User: How can a small protein grip a site where a few hydrophobic side chains lie among histidines, charged groups and exposed backbone? The target is a flavin reductase family protein from a Chloroflexota bacterium, and the starting design is a 92-residue minibinder.

Target: MAESTKELFRKVWGHFPTGVSVITFWEDDTHHAVHGITANSVCSVSLEPFLVLVCVDHKSRSFPILSKGKRFVMNFLAQHQSDASRFFAKSDSKENPPFEFGVSRLGQPTLKGACAAMDCEIVAKHLAGDHTIFVGKVEDIQDHGGEPLVFHRGKYVEVLPPKV

Starting binder: DRIELTFRRKRDDDSGRWVYVFTVYVVDDDTGRERRVGRATIPADEDTNLALEHRADDDDDDDTVEVVYRHRDDDDGRWRKRVLRFDVRRRR

The two are predicted to dock like this:
Amino acid sequence: MAESTKELFRKVWGHFPTGVSVITFWEDDTHHAVHGITANSVCSVSLEPFLVLVCVDHKSRSFPILSKGKRFVMNFLAQHQSDASRFFAKSDSKENPPFEFGVSRLGQPTLKGACAAMDCEIVAKHLAGDHTIFVGKVEDIQDHGGEPLVFHRGKYVEVLPPKV
Amino acid sequence: DRIELTFRRKRDDDSGRWVYVFTVYVVDDDTGRERRVGRATIPADEDTNLALEHRADDDDDDDTVEVVYRHRDDDDGRWRKRVLRFDVRRRR
């Protein structure tokens, strides 16, 4: 019964198409490894100050690292980055990410090829059931443009260009 | 044009050790087309602290990308700064 209710919950959310993000951050102060978490539960929160949020599952292997850290980068994925989306969605994976990363002006890892990246300081954390809501203050923005990766009904889909 | 520094962590097939591979691109701001202009490899282990910076000299004819990292010396266990330089040649 609980499993069928969870399936219905996910199905209903499938009718709400979203972009896809990967949040990236260093494992620790040695900067030897990048962690990432795929999330489409993100929101623009405020313009004064610039705030965003991301909801992160406690089951993610990277959750303790994010929770102890001070910063993350929110990367909005491009249409061609479904492989990165799938890779960073695996909550228990210990695999090395086979991707290129850049570095933000503030020294944090960014995902190469993303449409945009926002470097954030974590300013609040709110426990919410089996997730934590991380509120980030945006301190740097990179805007590269391009076509976004879109998630709809459990699948990656294309968006037609807007009418001129 | 802009200069982009990227890195990737991978296992070196020859040594079996983890390494960072740094790649420097010149990217056309209008088209997004990339040209690789530099590449270097360093160890990616617990003796390496990656504090990535890049610096560009703002004069008209000298673009330098520096990768700064720290490495712990086996001899005395001290962390020492290391610098890789990539000189980006301008088009004519």

Reply: It has to cover the nonpolar surface while giving polar groups suitable partners. All structures and binding effects here come from computation rather than experiment.

In the starting model, the binder's first strand pairs with target Phe101 through the backbone of Phe7, and its fourth strand pairs with target Thr30 through Leu50. Binder Glu4 and Glu34 form salt bridges with target Lys112. Each mutant is compared with the parent sequence, meaning the best design so far.

User: Should G38A bind the target worse than the parent sequence?

Reply: No, it is predicted to bind about the same. Neither glycine nor alanine at this third-strand position makes a lasting target contact. Binder Tyr25 gains packing against target Glu100, but the mutation is not kept.

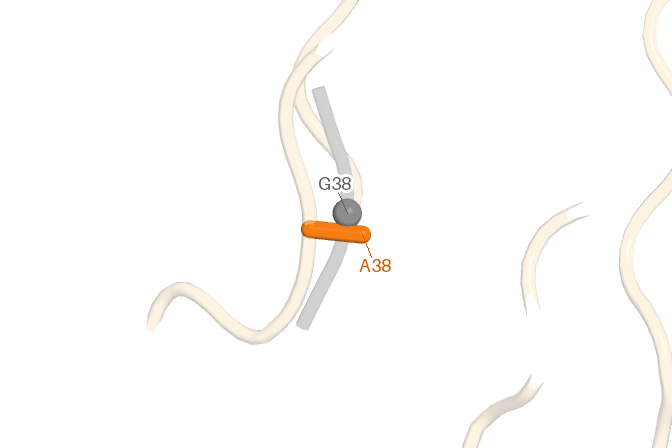
G38A, with the old side chain gray and the new one orange; target residues, blue in close-ups, are too distant to appear. The close-ups each come from a single predicted structure, whose polar contacts are dashed; the discussion ignores those that don't recur across predictions.

User: Does R2H+L52I improve recognition of the target?

Reply: No, predicted recognition is unaffected. Binder Arg2, in the first strand, only grazes target His144, so histidine has little to lose. In a binder loop, Ile52 rests against target Val103 as leucine does. The parent sequence stays.

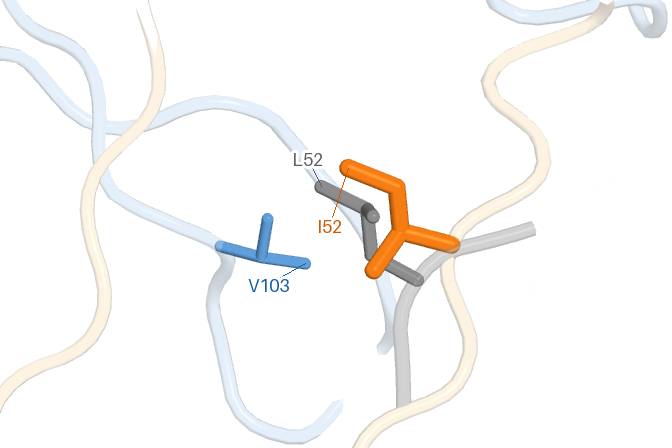
L52I beside target Val103.

User: What's the binding outcome of L52V?

Reply: No meaningful shift is predicted. The shorter valine loses contact with target Val103, while binder Tyr25 gains packing on target Glu100. This loop contact seems dispensable, and the mutant is set aside.

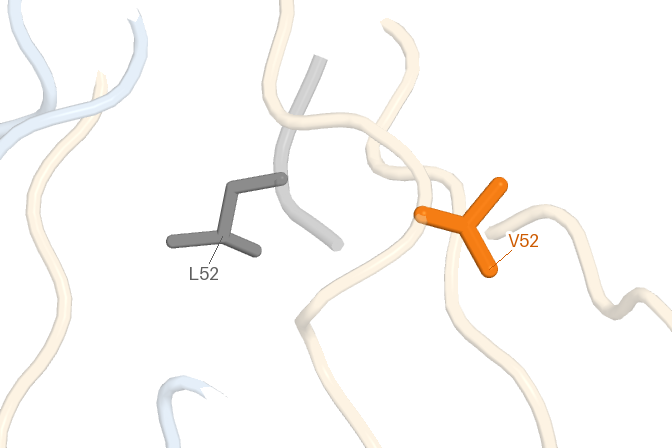
L52V, with the old binder overlaid on the new pose and no target residue near enough to draw.

User: Tighter or looser binding after Y20L?

Reply: Tighter, by prediction. Binder Tyr20, in the second strand, hydrogen-bonds to the backbone of target His31 and His32 and packs against His32. Leucine keeps only the packing. Meanwhile, binder Arg9 meets target Ala33, binder Ala44 settles against target His32, and the backbone of binder Thr48 hydrogen-bonds to that histidine. Binder Arg8 loses contact with target Phe99.

Replacing the rigid ring may let neighboring residues fit this target loop better. Y20L joins the parent sequence.

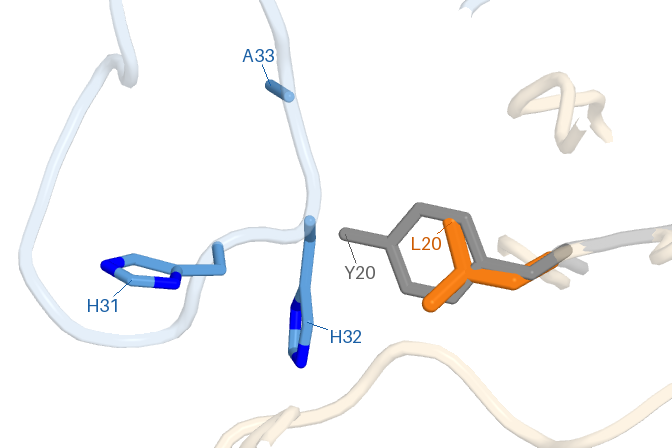
Y20L with target His31, His32 and Ala33.

User: Should L50I bind worse than this new parent sequence?

Reply: No, about the same in the prediction. Isoleucine preserves the fourth strand's backbone pairing with target Thr30 and the packing on His32, while trading packing on His31 for a backbone hydrogen bond. Either side chain seems to support the pairing, and Leu50 stays.

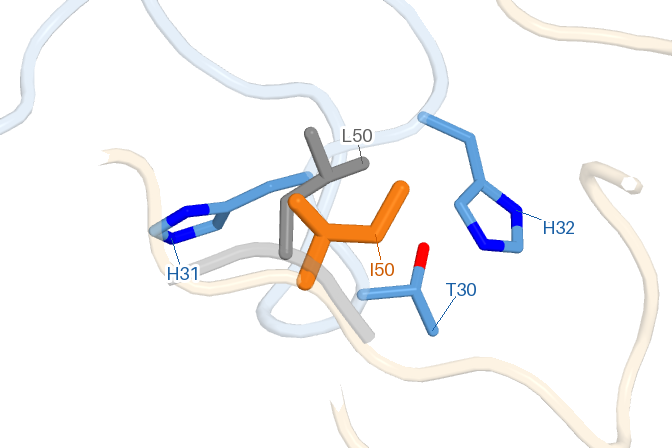
L50I with target Thr30, His31 and His32.

User: Does R9Q confer better recognition?

Reply: No, predicted recognition worsens sharply. Binder Arg9, in the first strand, touches target Ala33 and hydrogen-bonds to Asn96 through both backbone and side chain. Glutamine lies against target Ala33, Val34 and Asn96, but bonds to the Val34 backbone instead.

Binder Leu20 and Thr48 also lose their contacts with target His32, and binder Tyr25 leaves target Lys112. The new contacts apparently cannot replace the arrangement that arginine supports, so Arg9 stays.

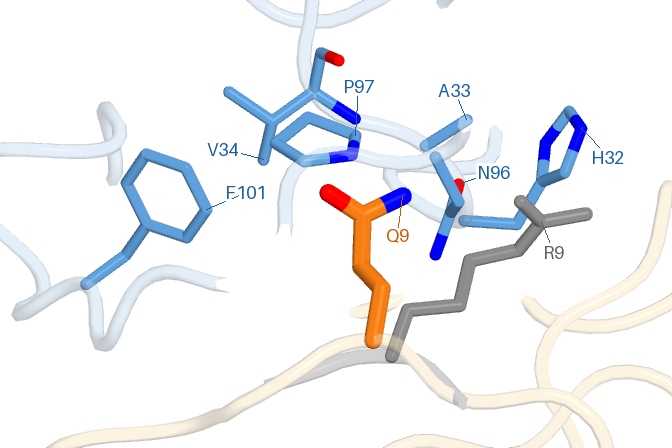
R9Q among target His32, Ala33, Val34 and Asn96.

User: What happens to binding with F7A?

Reply: A large reduction is predicted. Binder Phe7 nestles against target Trp26, Val34, Phe101 and Val103. The alanine mutant cannot be placed reliably, so its contacts are unknown, but a methyl group probably leaves much of this hydrophobic patch uncovered. Phe7 is retained.

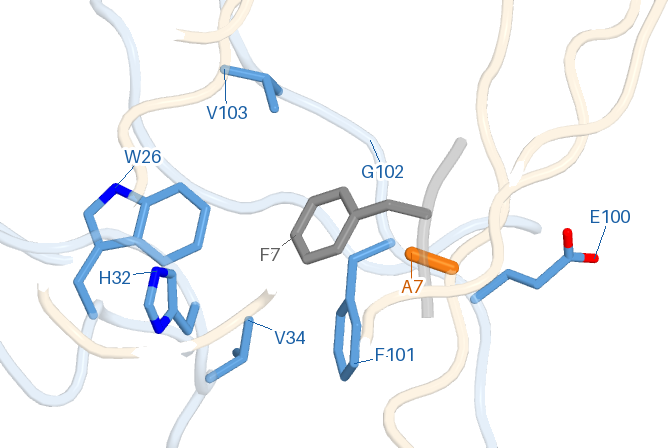
F7A overlaid on the parent's pose, near target Trp26, Val34, Phe101 and Val103.

User: Is binding tighter or looser after R9H?

Reply: Much looser, as modelled. Histidine touches target Asn96 and bonds to the His32 backbone, but loses arginine's hydrogen bonds to Asn96. Binder Leu20, Ala44 and Thr48 all lose their contacts with target His32. Like glutamine, histidine may lack the reach and bonding geometry that suit this spot, and it is dropped.

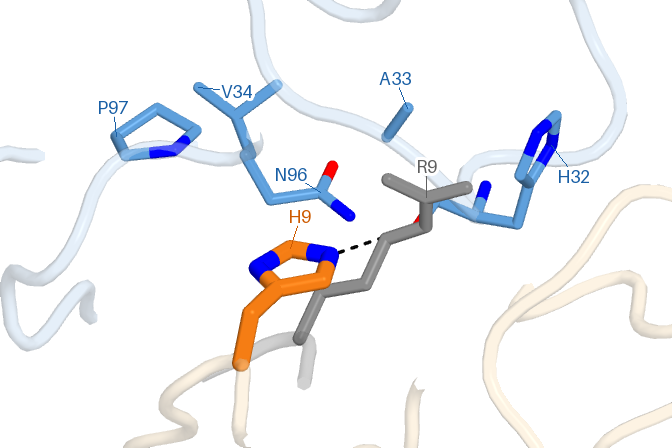
R9H among target His32, Ala33, Val34 and Asn96.

User: Would N49D be expected to bind worse than the parent sequence?

Reply: No, predicted binding is about level. Binder Asn49, in the fourth strand, bonds to the backbone of target Asp29 and packs against Thr30. Aspartate only brushes those residues and His32. The contacts don't explain why this costs so little. The mutation is not kept.

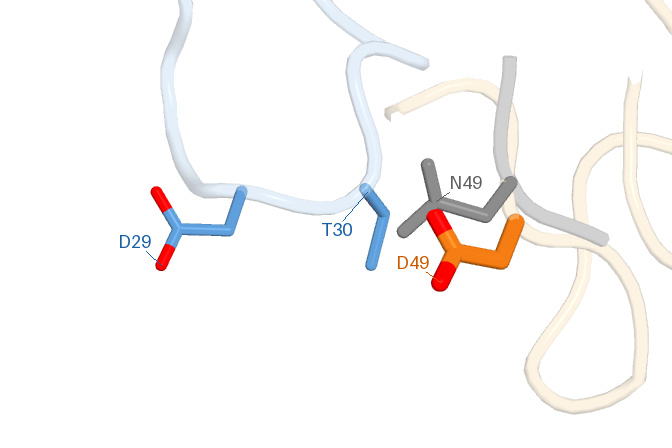
N49D beside target Asp29 and Thr30.

User: Does F7E+E34R improve recognition?

Reply: No, computed recognition is far worse, and no dependable pose emerges. F7E would put a carboxylate against the target's hydrophobic patch, while E34R, in the third strand, reverses the charge facing target Lys112. Either could hurt, and this mutant cannot separate them. Neither is carried forward.

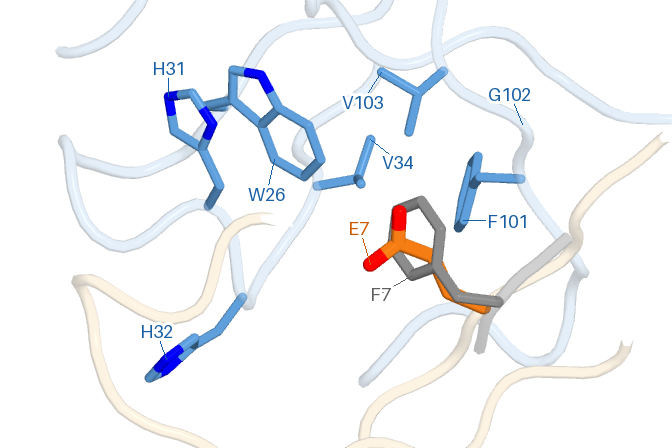
F7E overlaid on the parent's pose, near target Trp26, Val34, Phe101 and Val103.

User: What's the binding outcome of A44K+L52Y?

Reply: A large predicted reduction. Both positions lie in binder loops. Lys44 keeps alanine's packing on target His32 and adds a bond to its backbone, while Tyr52 keeps target Val103 but loses Trp26.

Binder Arg9 trades its backbone bond to target Asn96 for packing, and binder Leu20 and Thr48 lose their hold on target His32. Extra bulk at either position may unsettle the fit, so the parent sequence stands.

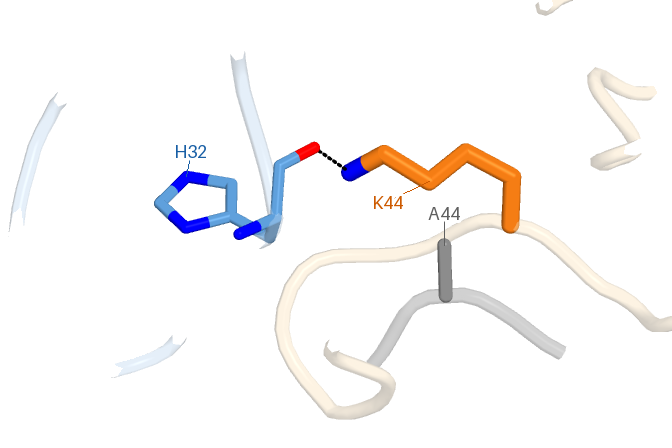
A44K beside target His32.

User: Tighter or looser with E34R alone?

Reply: Far looser, the prediction says. The salt bridge to target Lys112 gives way to neighboring positive charges. Binder Tyr25 loses its bond to target Glu100 and its packing on Lys112, and binder Leu20 leaves target His32. New contacts, including backbone pairing between binder Leu5 and target Val103, do not compensate. Repulsion is a plausible cause, and Glu34 stays.

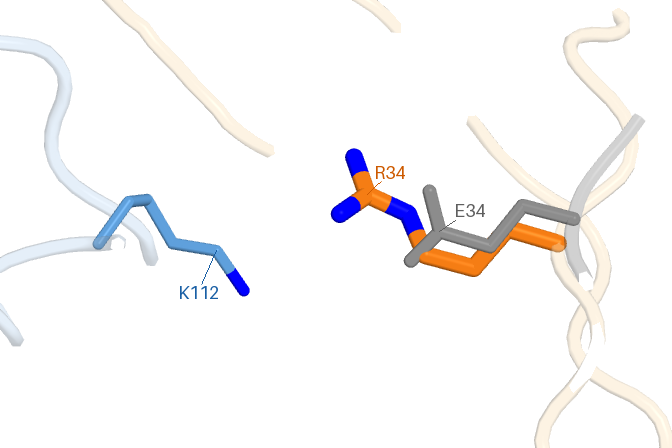
E34R near target Lys112, with the old binder overlaid on the new pose.

User: Should F7G+A44Q bind worse than the parent sequence?

Reply: Yes, far worse by prediction, with no trustworthy placement on the target. Glycine removes the ring that covers the hydrophobic patch and may loosen the first strand. That fits the F7A result, although glutamine replacing binder Ala44 beside target His32 could contribute. Both are discarded.

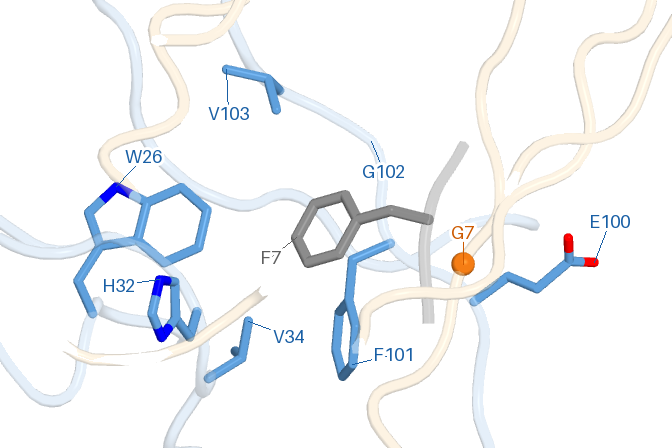
F7G overlaid on the parent's pose, near target Trp26, Val34, Phe101 and Val103.

User: Does D45M confer improved recognition?

Reply: No, predicted recognition falls steeply, and the bound arrangement is uncertain. Binder Asp45 only skims target His32, so its contacts don't account for the loss. Aspartate might help shape its own loop, though that is conjecture. It stays in place.

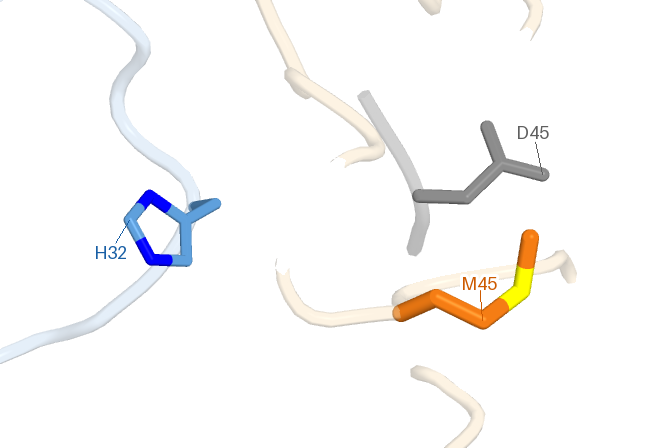
D45M beside target His32.

User: How does binding come out with R8K+L20R?

Reply: No meaningful change is expected. Binder Lys8, in the first strand, lies against target Glu100 as arginine does. Binder Arg20 trades packing on target His32 for Trp26 and bonds to the His31 and His32 backbone. Binder Ala51 gains contact with target His31, but binder Arg9 loses a bond to target Asn96, and binder Leu52 leaves target Val103. Gains and losses may cancel, and neither mutation is kept.

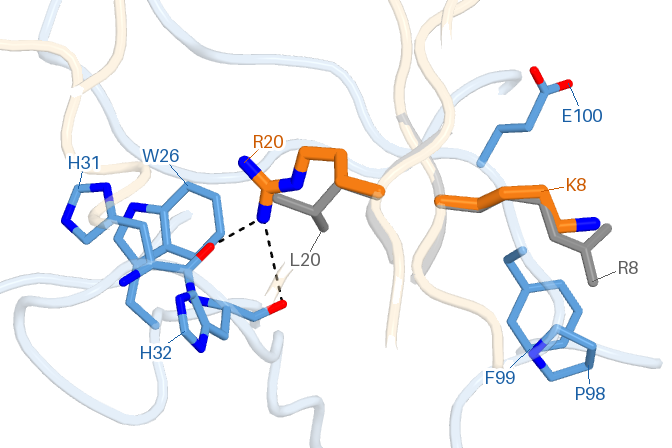
R8K+L20R with target Trp26, His31, His32, Pro98, Phe99 and Glu100.

User: Tighter or looser after E34V+L52R?

Reply: Neither, really, in the prediction. Valine gives up the salt bridge to target Lys112, and arginine gives up the packing on target Trp26 and Val103. Binder Ala51 replaces Leu50 against target His31. Set beside E34R, this suggests that losing the negative charge is tolerated much better than reversing it. The parent sequence is unchanged.

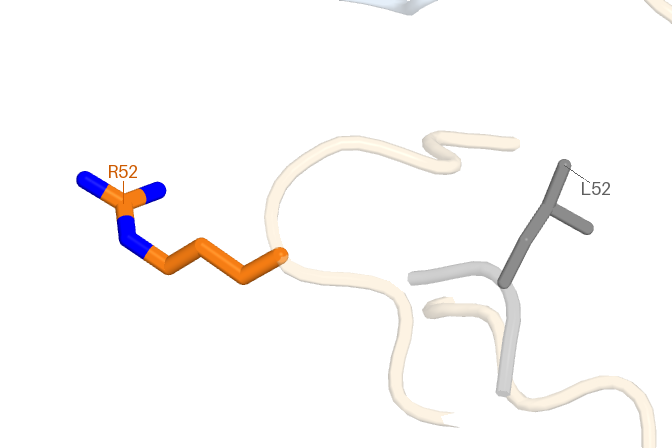
L52R, with the old binder overlaid on the new pose and no target residue close enough to show.

User: With Y20L now present, should L52V bind worse than the parent sequence?

Reply: No, it is again predicted to be about equal. Valine loses target Trp26 and Val103, but binder His54 takes up contact with both, which may compensate. Binder Leu50 also stops packing against target His31. Leu52 remains.

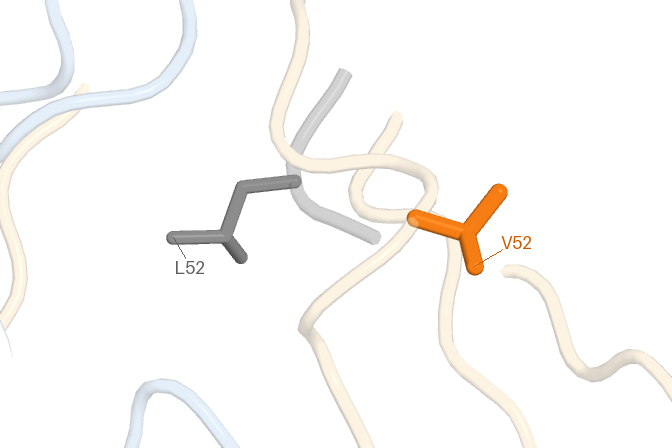
L52V in the Y20L background, with the old binder overlaid on the new pose and no target residue within drawing range.

User: Does N49Q+A51L improve recognition?

Reply: Yes, predicted recognition improves. Binder Gln49 keeps the bond to the target Asp29 backbone and the packing on Thr30, and adds packing on Asp29. Binder Leu51, in a loop, makes no lasting target contact, just like alanine, but its neighbor Leu52 now also reaches target His31 and Gly107. The longer amide, a shifted loop or both could be responsible. Both mutations enter the parent sequence.

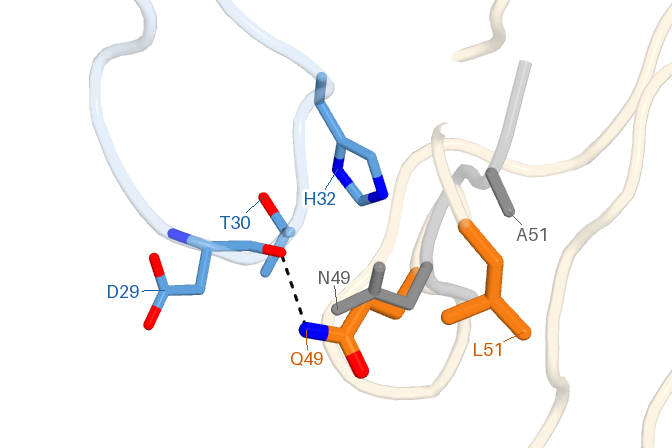
N49Q+A51L with target Asp29, Thr30 and His32.

User: Which design is best overall?

Reply: Y20L+N49Q+A51L, which has a confidently modelled interface and is predicted to bind far better than the starting design.

Final binder: DRIELTFRRKRDDDSGRWVLVFTVYVVDDDTGRERRVGRATIPADEDTQLLLEHRADDDDDDDTVEVVYRHRDDDDGRWRKRVLRFDVRRRR

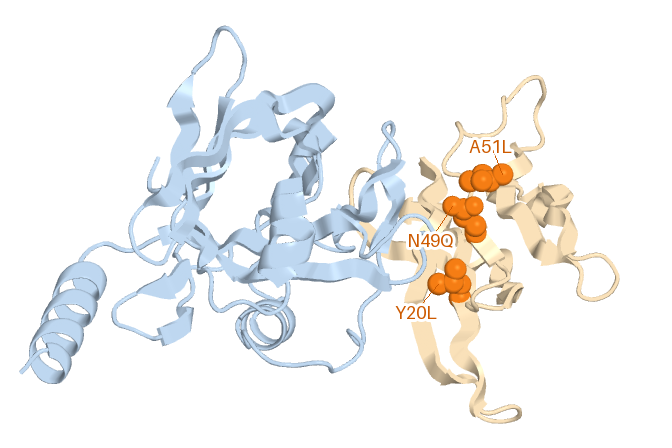
The final complex, with the target pale blue, the binder pale orange and side chains that differ from the start as orange spheres.

User: What does this target want from a binder?

Reply: The predictions favor a large hydrophobic side chain at binder position 7, where phenylalanine covers target Trp26, Val34, Phe101 and Val103. They also favor arginine at position 9, bonded to target Asn96, and aspartate at position 45, for reasons that remain unclear. Backbone pairing with target Phe101 and Thr30 frames the interface.

Along the target loop from Asp29 to His32, they favor leucine over tyrosine at binder position 20, with arginine comparable when paired with R8K. Binder Gln49 and Leu51 are favored together, and position 50 accepts leucine or isoleucine. Position 52 tolerates several side chains, and position 34 appears to accept an acidic or a neutral one.

The predictions argue against shrinking binder Phe7, replacing Arg9 with shorter polar residues, combining A44K with L52Y, or placing a positive charge at position 34 opposite target Lys112.